Side-chain changes in an antibody Fv designed against a DUF7352 domain-containing protein

This site poses a problem of mixed chemistry. Aromatic and aliphatic side chains lie near charged lysines and glutamates and the polar backbone of several loops, so a binder must cover nonpolar surface without leaving buried polar groups unpaired. The target is a DUF7352 domain-containing protein, possibly represented here by a single domain. Every structure and binding outcome below comes from computation, and none from measurement.

Target sequence: MARILKHKIPAASEFTLPLHEGSKLLKLDVVNEKAYIWALEDESKPQRGVKFRMVMTGEEINLEPYMMYIGTFILFNGSFVGHLFVDTSVPMPIYEGI

Starting Fv: VH: EVQLVESGGGLVKPGGSLKLSCAASGFTFSKYIMSWVRQSPEKRLEWVATINNLGIKTYYPDSVKGRFTISRDNAKNTLYLQMSSLRSDDTAIYYCTRGTGFEFILEYWGQGTILTVSS VL: DIVVTQSPKFMSTSAGDRVSITCKARQDIEDDLNWYQQKPGQSPKLLIYRASIRFTGVPDRFTGSGSGTDFTLTISSVQSEDVADYFCQQYNSTPLTFGAGTKLELK

Here is the predicted structure of the unmutated complex.
């Protein structure tokens, strides 16, 4: 059946996570100065590469309409603030938020 | 091209002080975590200090805490290590290293600068 | 402190051979392990990060594997330019810690 799986967010402006089809993005959070995203996944489904963008506060960017905001994580007592977006132009999990 | 150039090493007596510098180029310095790592004459690698991208958070092992201070000047693209109360077991090659935005991965290393502490 | 133990200390092999170097952590560090190569007279260079991801410009013959406590660096066909010291390093928590190193030589 489905499980909630934890995925580390790498320190990159763009990255891909292998998520199972039909997965739901549940939470973006920081634990012990590390950033993670939790997803509800059915491991019986095939994995797909899901693309993300991470931008810092004040960074000039052009976001395509298909880039959906997931959340913001804060590290180092506020000196690093990352805003995470997911590419919805390909099949991907629906973000539910908390 | 990422370049890290250390300087300021030398011969110091026990109890002395010395400040190392690392000049950075080829990347946006203020976006990256920076670290110092030392290598003993026996080739052992030891992490010495880490500073976050804006210089607000610093991290040290117990072996140097209270004696060493890492700092950075983002306007000058320079990383520093102020060392005091030096001991013979601080003798090493000191490397400047660049991490990522928030991970302690040591992606690029300078050539190193040599500190010798002898009595 | 999370101790990482590296083996073997020394390895002598022939060009074209497959070699493996192991790194064991005393506690679960997920995939927070890096591998570095240090050629004679040079500073260390990152080979593998996050246990299995090759850094930019690293040849395909270098493969990292493992998670949790047991990690392996494999060189599938050793070349003469691979003569170096190899170090593992954990970054799951501070203090960051390194293995003692493995010296690889060719016969």
């Amino acid at each position: 059946m489905a499980r909630i799986l934890k995925h580390k967010i790498p320190a990159a402006s763009e990255f891909t996570l292998p998520l199972h089809e039909g997965s739901k993005l549940l939470k973006l959070d920081v634990v012990n100065e590390k950033a993670y995203i939790w997803a509800l996944e059915d491991e019986s489904k095939p994995q797909r590469g899901v693309k993300f963008r991470m931008v810092m506060t004040g960074e000039e960017i052009n976001l395509e309409p298909y880039m959906m905001y997931i959340g913001t994580f804060i590290l180092f007592n506020g000196s690093f603030v990352g805003h995470l977006f997911v590419d919805t132009s390909v099949p991907m999990p629906i973000y539910e938020g908390i | 091209e990422v370049q890290l150039v250390e300087s300021g090493g030398g011969l110091v007596k026990p109890g002395g002080s010395l400040k190392l510098s690392c000049a950075a180029s080829g990347f946006t310095f203020s976006k990256y975590i920076m670290s110092w790592v030392r290598q003993s004459p026996e080739k052992r690698l030891e992490w010495v200090a880490t500073i976050n991208n804006l210089g607000i958070k610093t991290y040290y092992p117990d072996s140097v805490k209270g004696r060493f201070t890492i700092s950075r000047d983002n306007a000058k693209n320079t990383l520093y290590l102020q060392m005091s109360s030096l001991r013979s077991d601080d003798t090493a090659i000191y490397y400047c290293t660049r991490g990522t935005g928030f991970e302690f991965i040591l992606e690029y290393w300078g050539q190193g600068t040599i500190l010798t502490v002898s009595s | 402190d999370i101790v990482v133990t590296q083996s073997p200390k020394f390895m002598s092999t022939s060009a074209g051979d497959r070699v493996s170097i192991t790194c064991k952590a005393r506690q679960d560090i997920e995939d927070d392990l890096n591998w570095y190569q240090q050629k004679p007279g040079q500073s260390p260079k990152l080979l593998i990060y996050r246990a299995s991801i090759r850094f930019t410009g690293v040849p395909d013959r270098f493969t990292g594997s493992g998670s949790g406590t047991d990690f392996t660096l494999t060189i599938s066909s050793v070349q003469s330019e691979d003569v170096a010291d190899y170090f593992c390093q954990q970054y799951n928590s501070t203090p960051l810690t390194f293995g003692a190193g493995t010296k690889l030589e060719l016969k």

Numbering runs sequentially along each chain and follows no antibody scheme. H: and L: mark the binder's heavy and light chains, and target residues have no prefix. In the starting model, CDR-H3 meets the Ile9–Ala11 loop and the hydrophobic group of Phe73, Leu75, Phe76 and Phe80. CDR-H2 reaches Phe76, Ser79 and Glu33, while acidic CDR-L1 residues pair with Lys6, Lys8 and Lys34. Each variant is built from and compared with the incumbent, the best design up to that point.

Variant 1. In our computational screen, H:asparagine 52 to proline is predicted to strengthen binding. In CDR-H2, H:Asn52 rests against Phe76 and hydrogen-bonds to Ser79. Proline keeps only the Phe76 contact, but H:Ile56 now meets Asn77 and Gly78 and makes a backbone hydrogen bond to Ser79. In CDR-H3, H:Thr100 loses Ala11 and H:Glu103 loses Pro10. The compact, rigid ring may hold CDR-H2 in a shape that better matches the target loop. This variant becomes the incumbent.

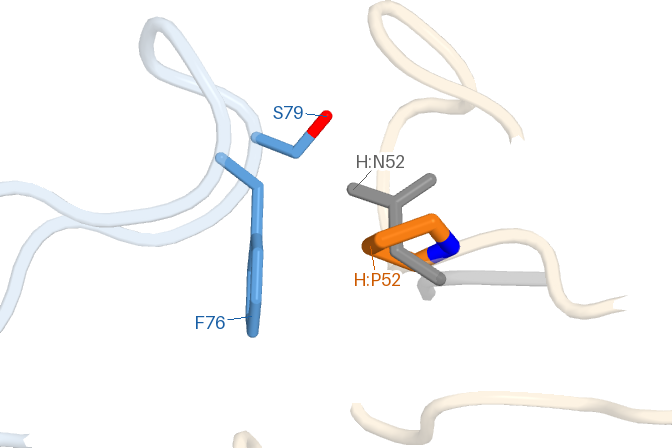
H:asparagine 52 to proline near Phe76 and Ser79, with the old side chain in gray, the new one in orange and target residues in blue. These views use one predicted model apiece and draw its polar contacts as dashes; some don't hold up in repeat predictions, and the text doesn't count them.

Variant 2. With H:isoleucine 56 to leucine and L:asparagine 92 to tryptophan, the modelled complex seems more tightly bound. H:Leu56 retains the contacts with Asn77 and Gly78 and the backbone bond to Ser79, and adds packing against Ser79. In CDR-L3, L:Trp92 keeps the backbone bond to Lys34, adds one to Asn32 and lies against Lys34, whose methylene groups suit an indole ring. Elsewhere, H:Asn53 reaches Ser79, H:Lys57 reaches Asn77, and the L:Tyr91 backbone bonds to Lys34. Neither mutation can be credited separately, and both enter the incumbent.

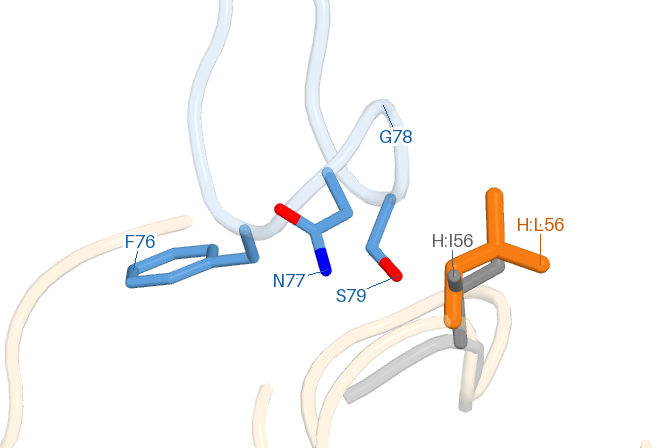
H:isoleucine 56 to leucine, shown with Phe76, Asn77, Gly78 and Ser79.

Variant 3. Evaluated next, H:proline 52 to arginine gives a binder predicted to bind far more weakly than the incumbent. Proline sits against Phe76, whereas the arginine variant cannot be placed reliably on the target, so its contacts are unknown. A long, charged side chain plausibly fits poorly in the space a small ring occupies. Proline stays.

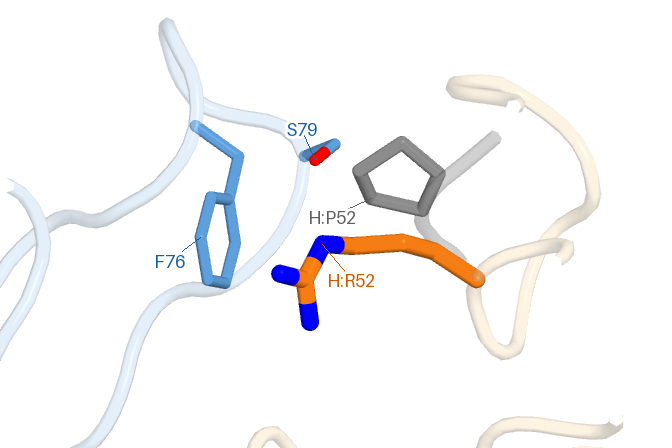
H:proline 52 to arginine beside Phe76 and Ser79.

Variant 4. After H:phenylalanine 102 to isoleucine, predicted binding deteriorates. This CDR-H3 phenylalanine spans Ile9, Pro10, Ala11, Met54, Phe73, Leu75, Phe76 and Phe80, of which isoleucine reaches only Ala11, Leu75 and Phe80. H:Thr100 picks up packing against Ala11 as H:Glu103 loses it. Hydrophobicity alone appears insufficient, since the smaller branched side chain leaves much of the pocket uncovered. The mutation is discarded.

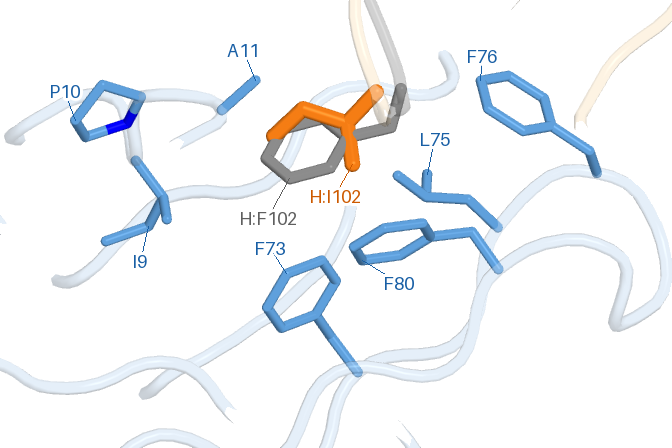
H:phenylalanine 102 to isoleucine among Ile9, Pro10, Ala11, Phe73, Leu75, Phe76 and Phe80.

Variant 5. The calculations predict that H:threonine 100 to isoleucine weakens binding. Both side chains only graze Ala11 from CDR-H3, so the contacts do not explain the loss. The threonine hydroxyl or its smaller size might help the loop keep its shape, but this is conjecture. Threonine is retained.

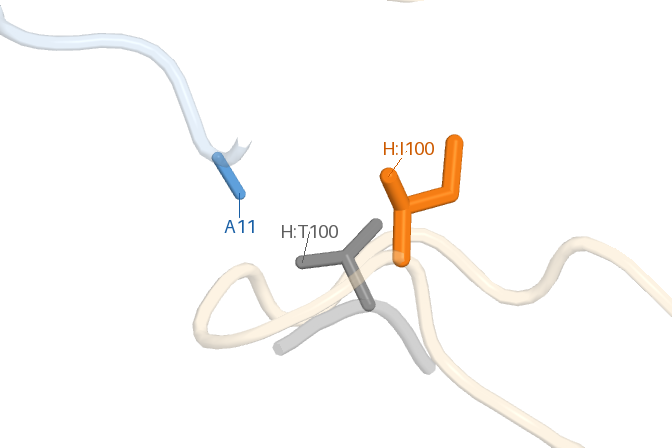
H:threonine 100 to isoleucine next to Ala11.

Variant 6. With H:tyrosine 59 to asparagine and H:phenylalanine 102 to leucine, the complex seems far more loosely bound in the prediction. In the incumbent, H:Tyr59 of CDR-H2 hydrogen-bonds to Glu33 and lies against both Glu33 and Phe76, while H:Phe102 fills the hydrophobic pocket. The variant yields no dependable binding geometry. Removing aromatic rings from separate loops may take away too much support, although this comparison cannot divide the effect between them. Neither mutation is kept.

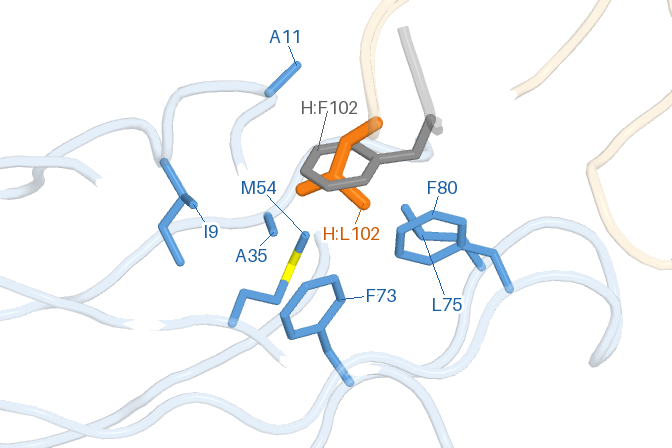
H:phenylalanine 102 to leucine, shown with Ile9, Ala11, Ala35, Met54, Phe73, Leu75 and Phe80.

Variant 7. The binder carrying H:proline 52 to isoleucine is expected to bind far more weakly than the incumbent. Isoleucine keeps the Phe76 contact and adds Ser79, and L:Glu30 gains a hydrogen bond to Tyr36. However, H:Ile33 loses Phe76, and H:Asn53 and H:Leu54 both lose Ser79. Together with the arginine result, this suggests that position 52 needs a compact residue that lets its neighbours reach the target. The incumbent is unchanged.

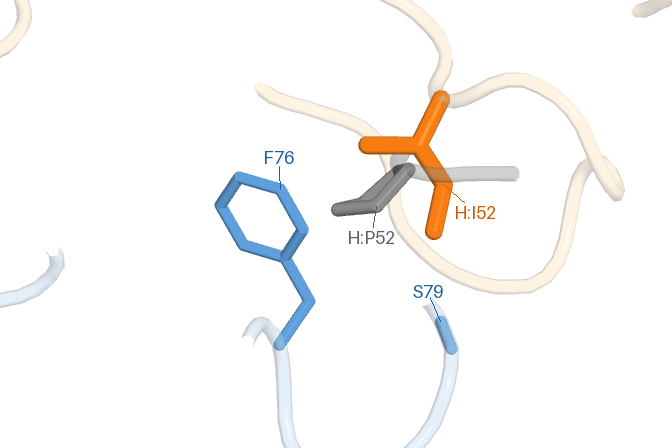
H:proline 52 to isoleucine beside Phe76 and Ser79.

Variant 8. Predicted binding after L:tyrosine 91 to phenylalanine remains comparable. This CDR-L3 residue bonds to Lys34 through its backbone, and phenylalanine does the same. The tyrosine hydroxyl has no modelled partner on the target, which probably explains why its removal matters little. With no gain, tyrosine stays.

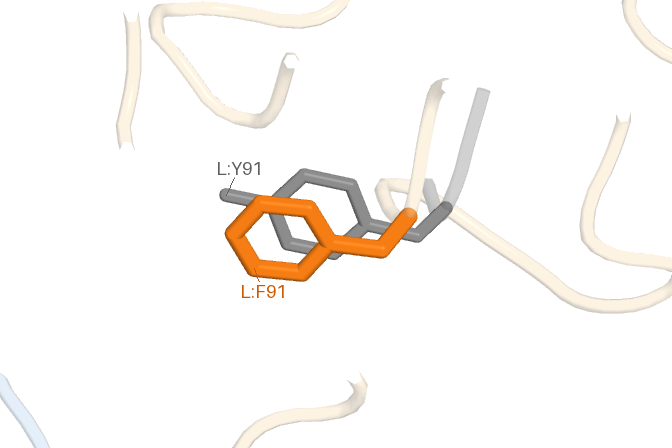
L:tyrosine 91 to phenylalanine, with no target residue near enough to be drawn.

Variant 9. In the screen, H:lysine 31 to histidine is predicted to leave binding essentially unchanged. The CDR-H1 lysine makes only glancing contact with Glu59, and histidine settles against Met56 instead. One peripheral contact appears to replace another of similar value. The mutation is not carried forward.

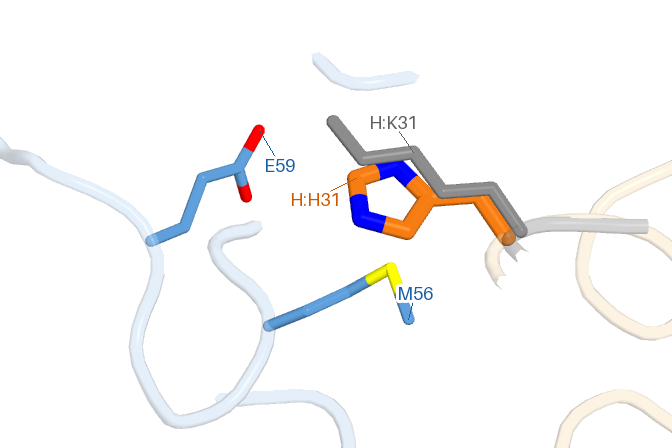
H:lysine 31 to histidine near Met56 and Glu59.

Variant 10. With H:phenylalanine 102 to leucine alone, the modelled complex seems more loosely bound. Leucine holds Ala11, Met54 and Phe80 but gives up Ile9, Pro10, Phe73, Leu75 and Phe76. H:Thr100 again replaces H:Glu103 in packing against Ala11, and L:Glu30 bonds to Tyr36. Like isoleucine, leucine appears unable to match the reach of the ring. The loss is milder than in variant 6, which implies that replacing H:Tyr59 adds to the damage there. Phenylalanine stays.

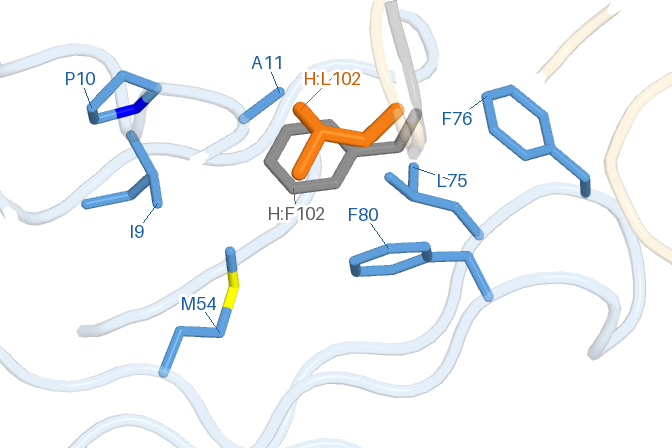
H:phenylalanine 102 to leucine among Ile9, Pro10, Ala11, Met54, Leu75, Phe76 and Phe80.

Variant 11. Evaluated in the same loop, H:glycine 101 to phenylalanine gives a binder predicted to bind more strongly than the incumbent. Glycine only brushes Ala11 and Phe80, whereas the new ring lies against Ala11, Ala12, Met54 and Phe80. It takes over Met54 from H:Phe102, and H:Lys31 gains contact with Met56. The ring probably buries nonpolar surface that glycine, lacking a side chain, leaves open. This variant becomes the incumbent.

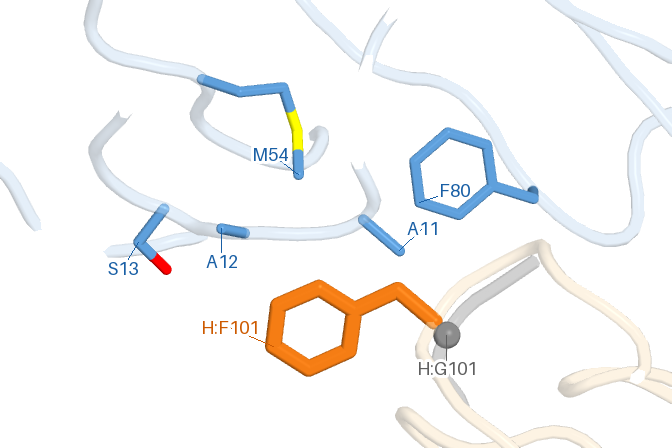
H:glycine 101 to phenylalanine, shown with Ala11, Ala12, Ser13, Met54 and Phe80.

Variant 12. After H:phenylalanine 102 to valine, computed binding deteriorates sharply. Valine keeps Ala11, Leu75 and Phe80 but loses Ile9, Pro10, Phe73 and Phe76. The adjacent H:Phe101 also parts from Ala11, Ala12 and Met54. The smallest replacement tried here thus seems both to underfill the pocket and to unseat its neighbour. It is rejected.

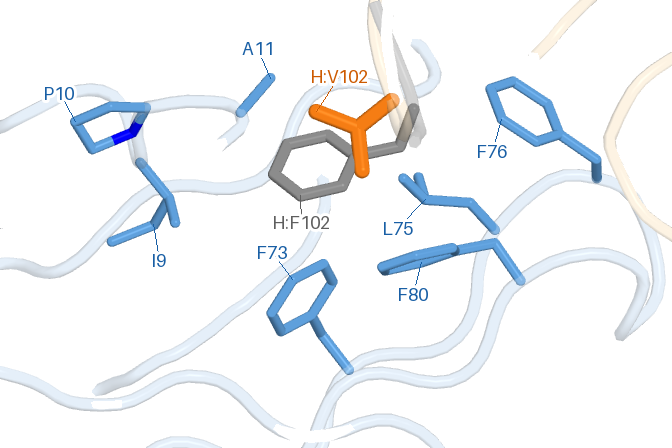
H:phenylalanine 102 to valine among Ile9, Pro10, Ala11, Phe73, Leu75, Phe76 and Phe80.

Variant 13. The screen predicts little change in binding for H:asparagine 53 to glutamine. The longer CDR-H2 amide shifts its contact from Ser79 to Phe80. H:Leu54 gains a backbone bond to Ser79, while H:Leu56 loses its packing against that residue. These exchanges appear to balance, and asparagine is retained.

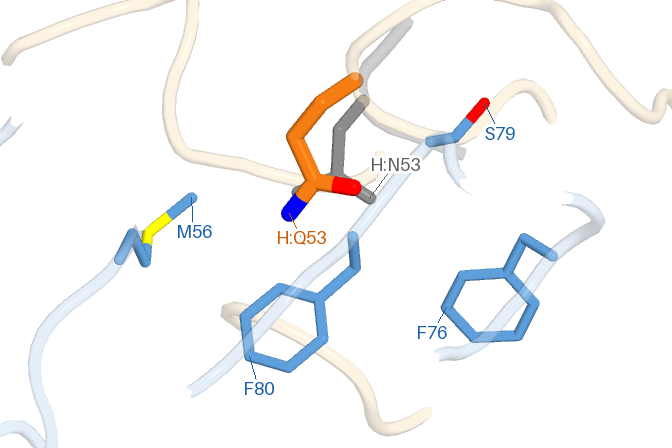
H:asparagine 53 to glutamine near Met56, Phe76, Ser79 and Phe80.

Variant 14. With H:glutamate 103 to valine, the modelled complex seems about as tightly bound. Valine preserves this CDR-H3 position's packing against Ala11 but cannot reproduce the glutamate's hydrogen bond to the Ala11 backbone. H:Phe101 loses Ala11, H:Phe102 loses Phe76 and L:Tyr91 loses its bond to Lys34, while H:Lys31 gains contact with Glu59. These changes do not readily explain the neutral outcome, though valine may avoid the cost of partly desolvating a carboxylate. Glutamate stays.

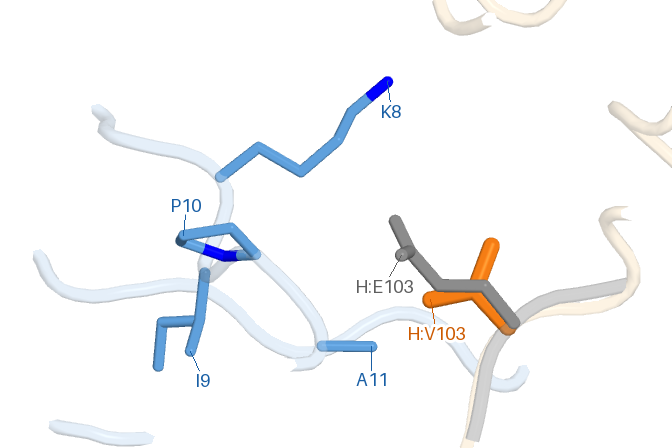
H:glutamate 103 to valine beside Lys8, Ile9, Pro10 and Ala11.

Variant 15. The binder combining H:leucine 54 to phenylalanine with H:leucine 56 to glutamine is expected to bind more weakly than the incumbent. H:Leu54 rests on Ser79, which the larger ring scarcely reaches. H:Gln56 keeps its packing and backbone bond with Ser79 and adds a hydrogen bond to that residue's backbone, but loses Asn77 and Gly78. H:Lys57 also loses Asn77. Reduced coverage of this loop may outweigh the added bond, although neither mutation is isolated. Both leucines remain.

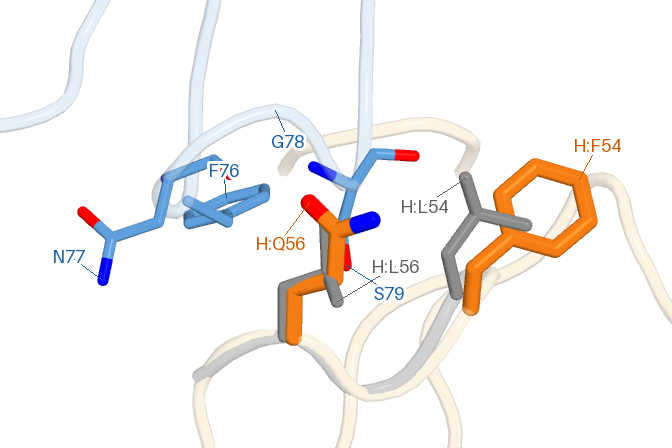
H:leucine 56 to glutamine and H:leucine 54 to phenylalanine, shown with Phe76, Asn77, Gly78 and Ser79.

Variant 16. Predicted binding after H:leucine 56 to lysine remains comparable. Lysine reproduces the packing against Asn77, Gly78 and Ser79 and the backbone bond to Ser79. Its methylene chain presumably substitutes for leucine while the charge stays in solvent. The incumbent keeps leucine.

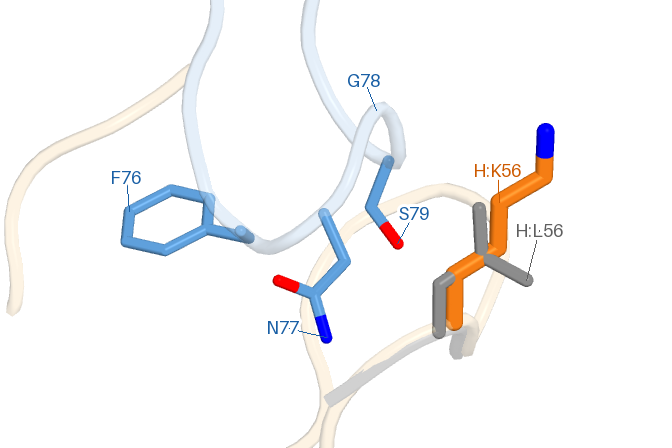
H:leucine 56 to lysine, shown with Phe76, Asn77, Gly78 and Ser79.

The best design overall is variant 11, which carries H:Pro52, H:Leu56, H:Phe101 and L:Trp92. It is predicted to bind far more strongly than the starting Fv, and its modelled interface is of moderate confidence.

Final Fv: VH: EVQLVESGGGLVKPGGSLKLSCAASGFTFSKYIMSWVRQSPEKRLEWVATIPNLGLKTYYPDSVKGRFTISRDNAKNTLYLQMSSLRSDDTAIYYCTRGTFFEFILEYWGQGTILTVSS VL: DIVVTQSPKFMSTSAGDRVSITCKARQDIEDDLNWYQQKPGQSPKLLIYRASIRFTGVPDRFTGSGSGTDFTLTISSVQSEDVADYFCQQYWSTPLTFGAGTKLELK

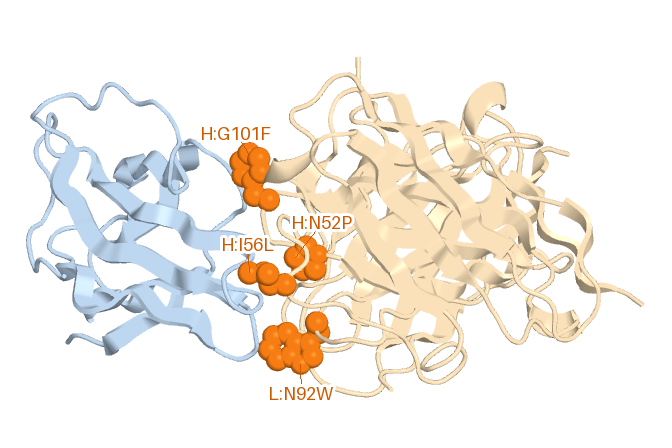
The whole final complex, with the target in pale blue, the binder in pale orange and side chains that differ from the start as orange spheres.

For this target, the predictions favor an aromatic core in CDR-H3. H:Phe102 spans the pocket between the Ile9–Ala11 loop and Phe73, Leu75, Phe76 and Phe80, and H:Phe101 extends the coverage to Ala12 and Met54. In CDR-H2, they favor compact proline at 52 and a side chain at 56, leucine or lysine, that lies along Asn77–Ser79 while its backbone bonds to Ser79. H:Tyr59 appears worth keeping against Glu33 and Phe76, and L:Trp92 fits against Lys34, although both are judged only from paired mutations.

Salt bridges from L:Glu30, L:Asp31 and L:Asp32 to the target's lysines, and from H:Lys57 to Glu33, are present in both the starting and final models but are never tested by mutation. H:31, H:53, H:103 and L:91 each tolerate the one substitution tried. The predictions argue against smaller aliphatic residues at H:102, arginine or isoleucine at H:52, isoleucine at H:100, and the pairing of H:Phe54 with H:Gln56.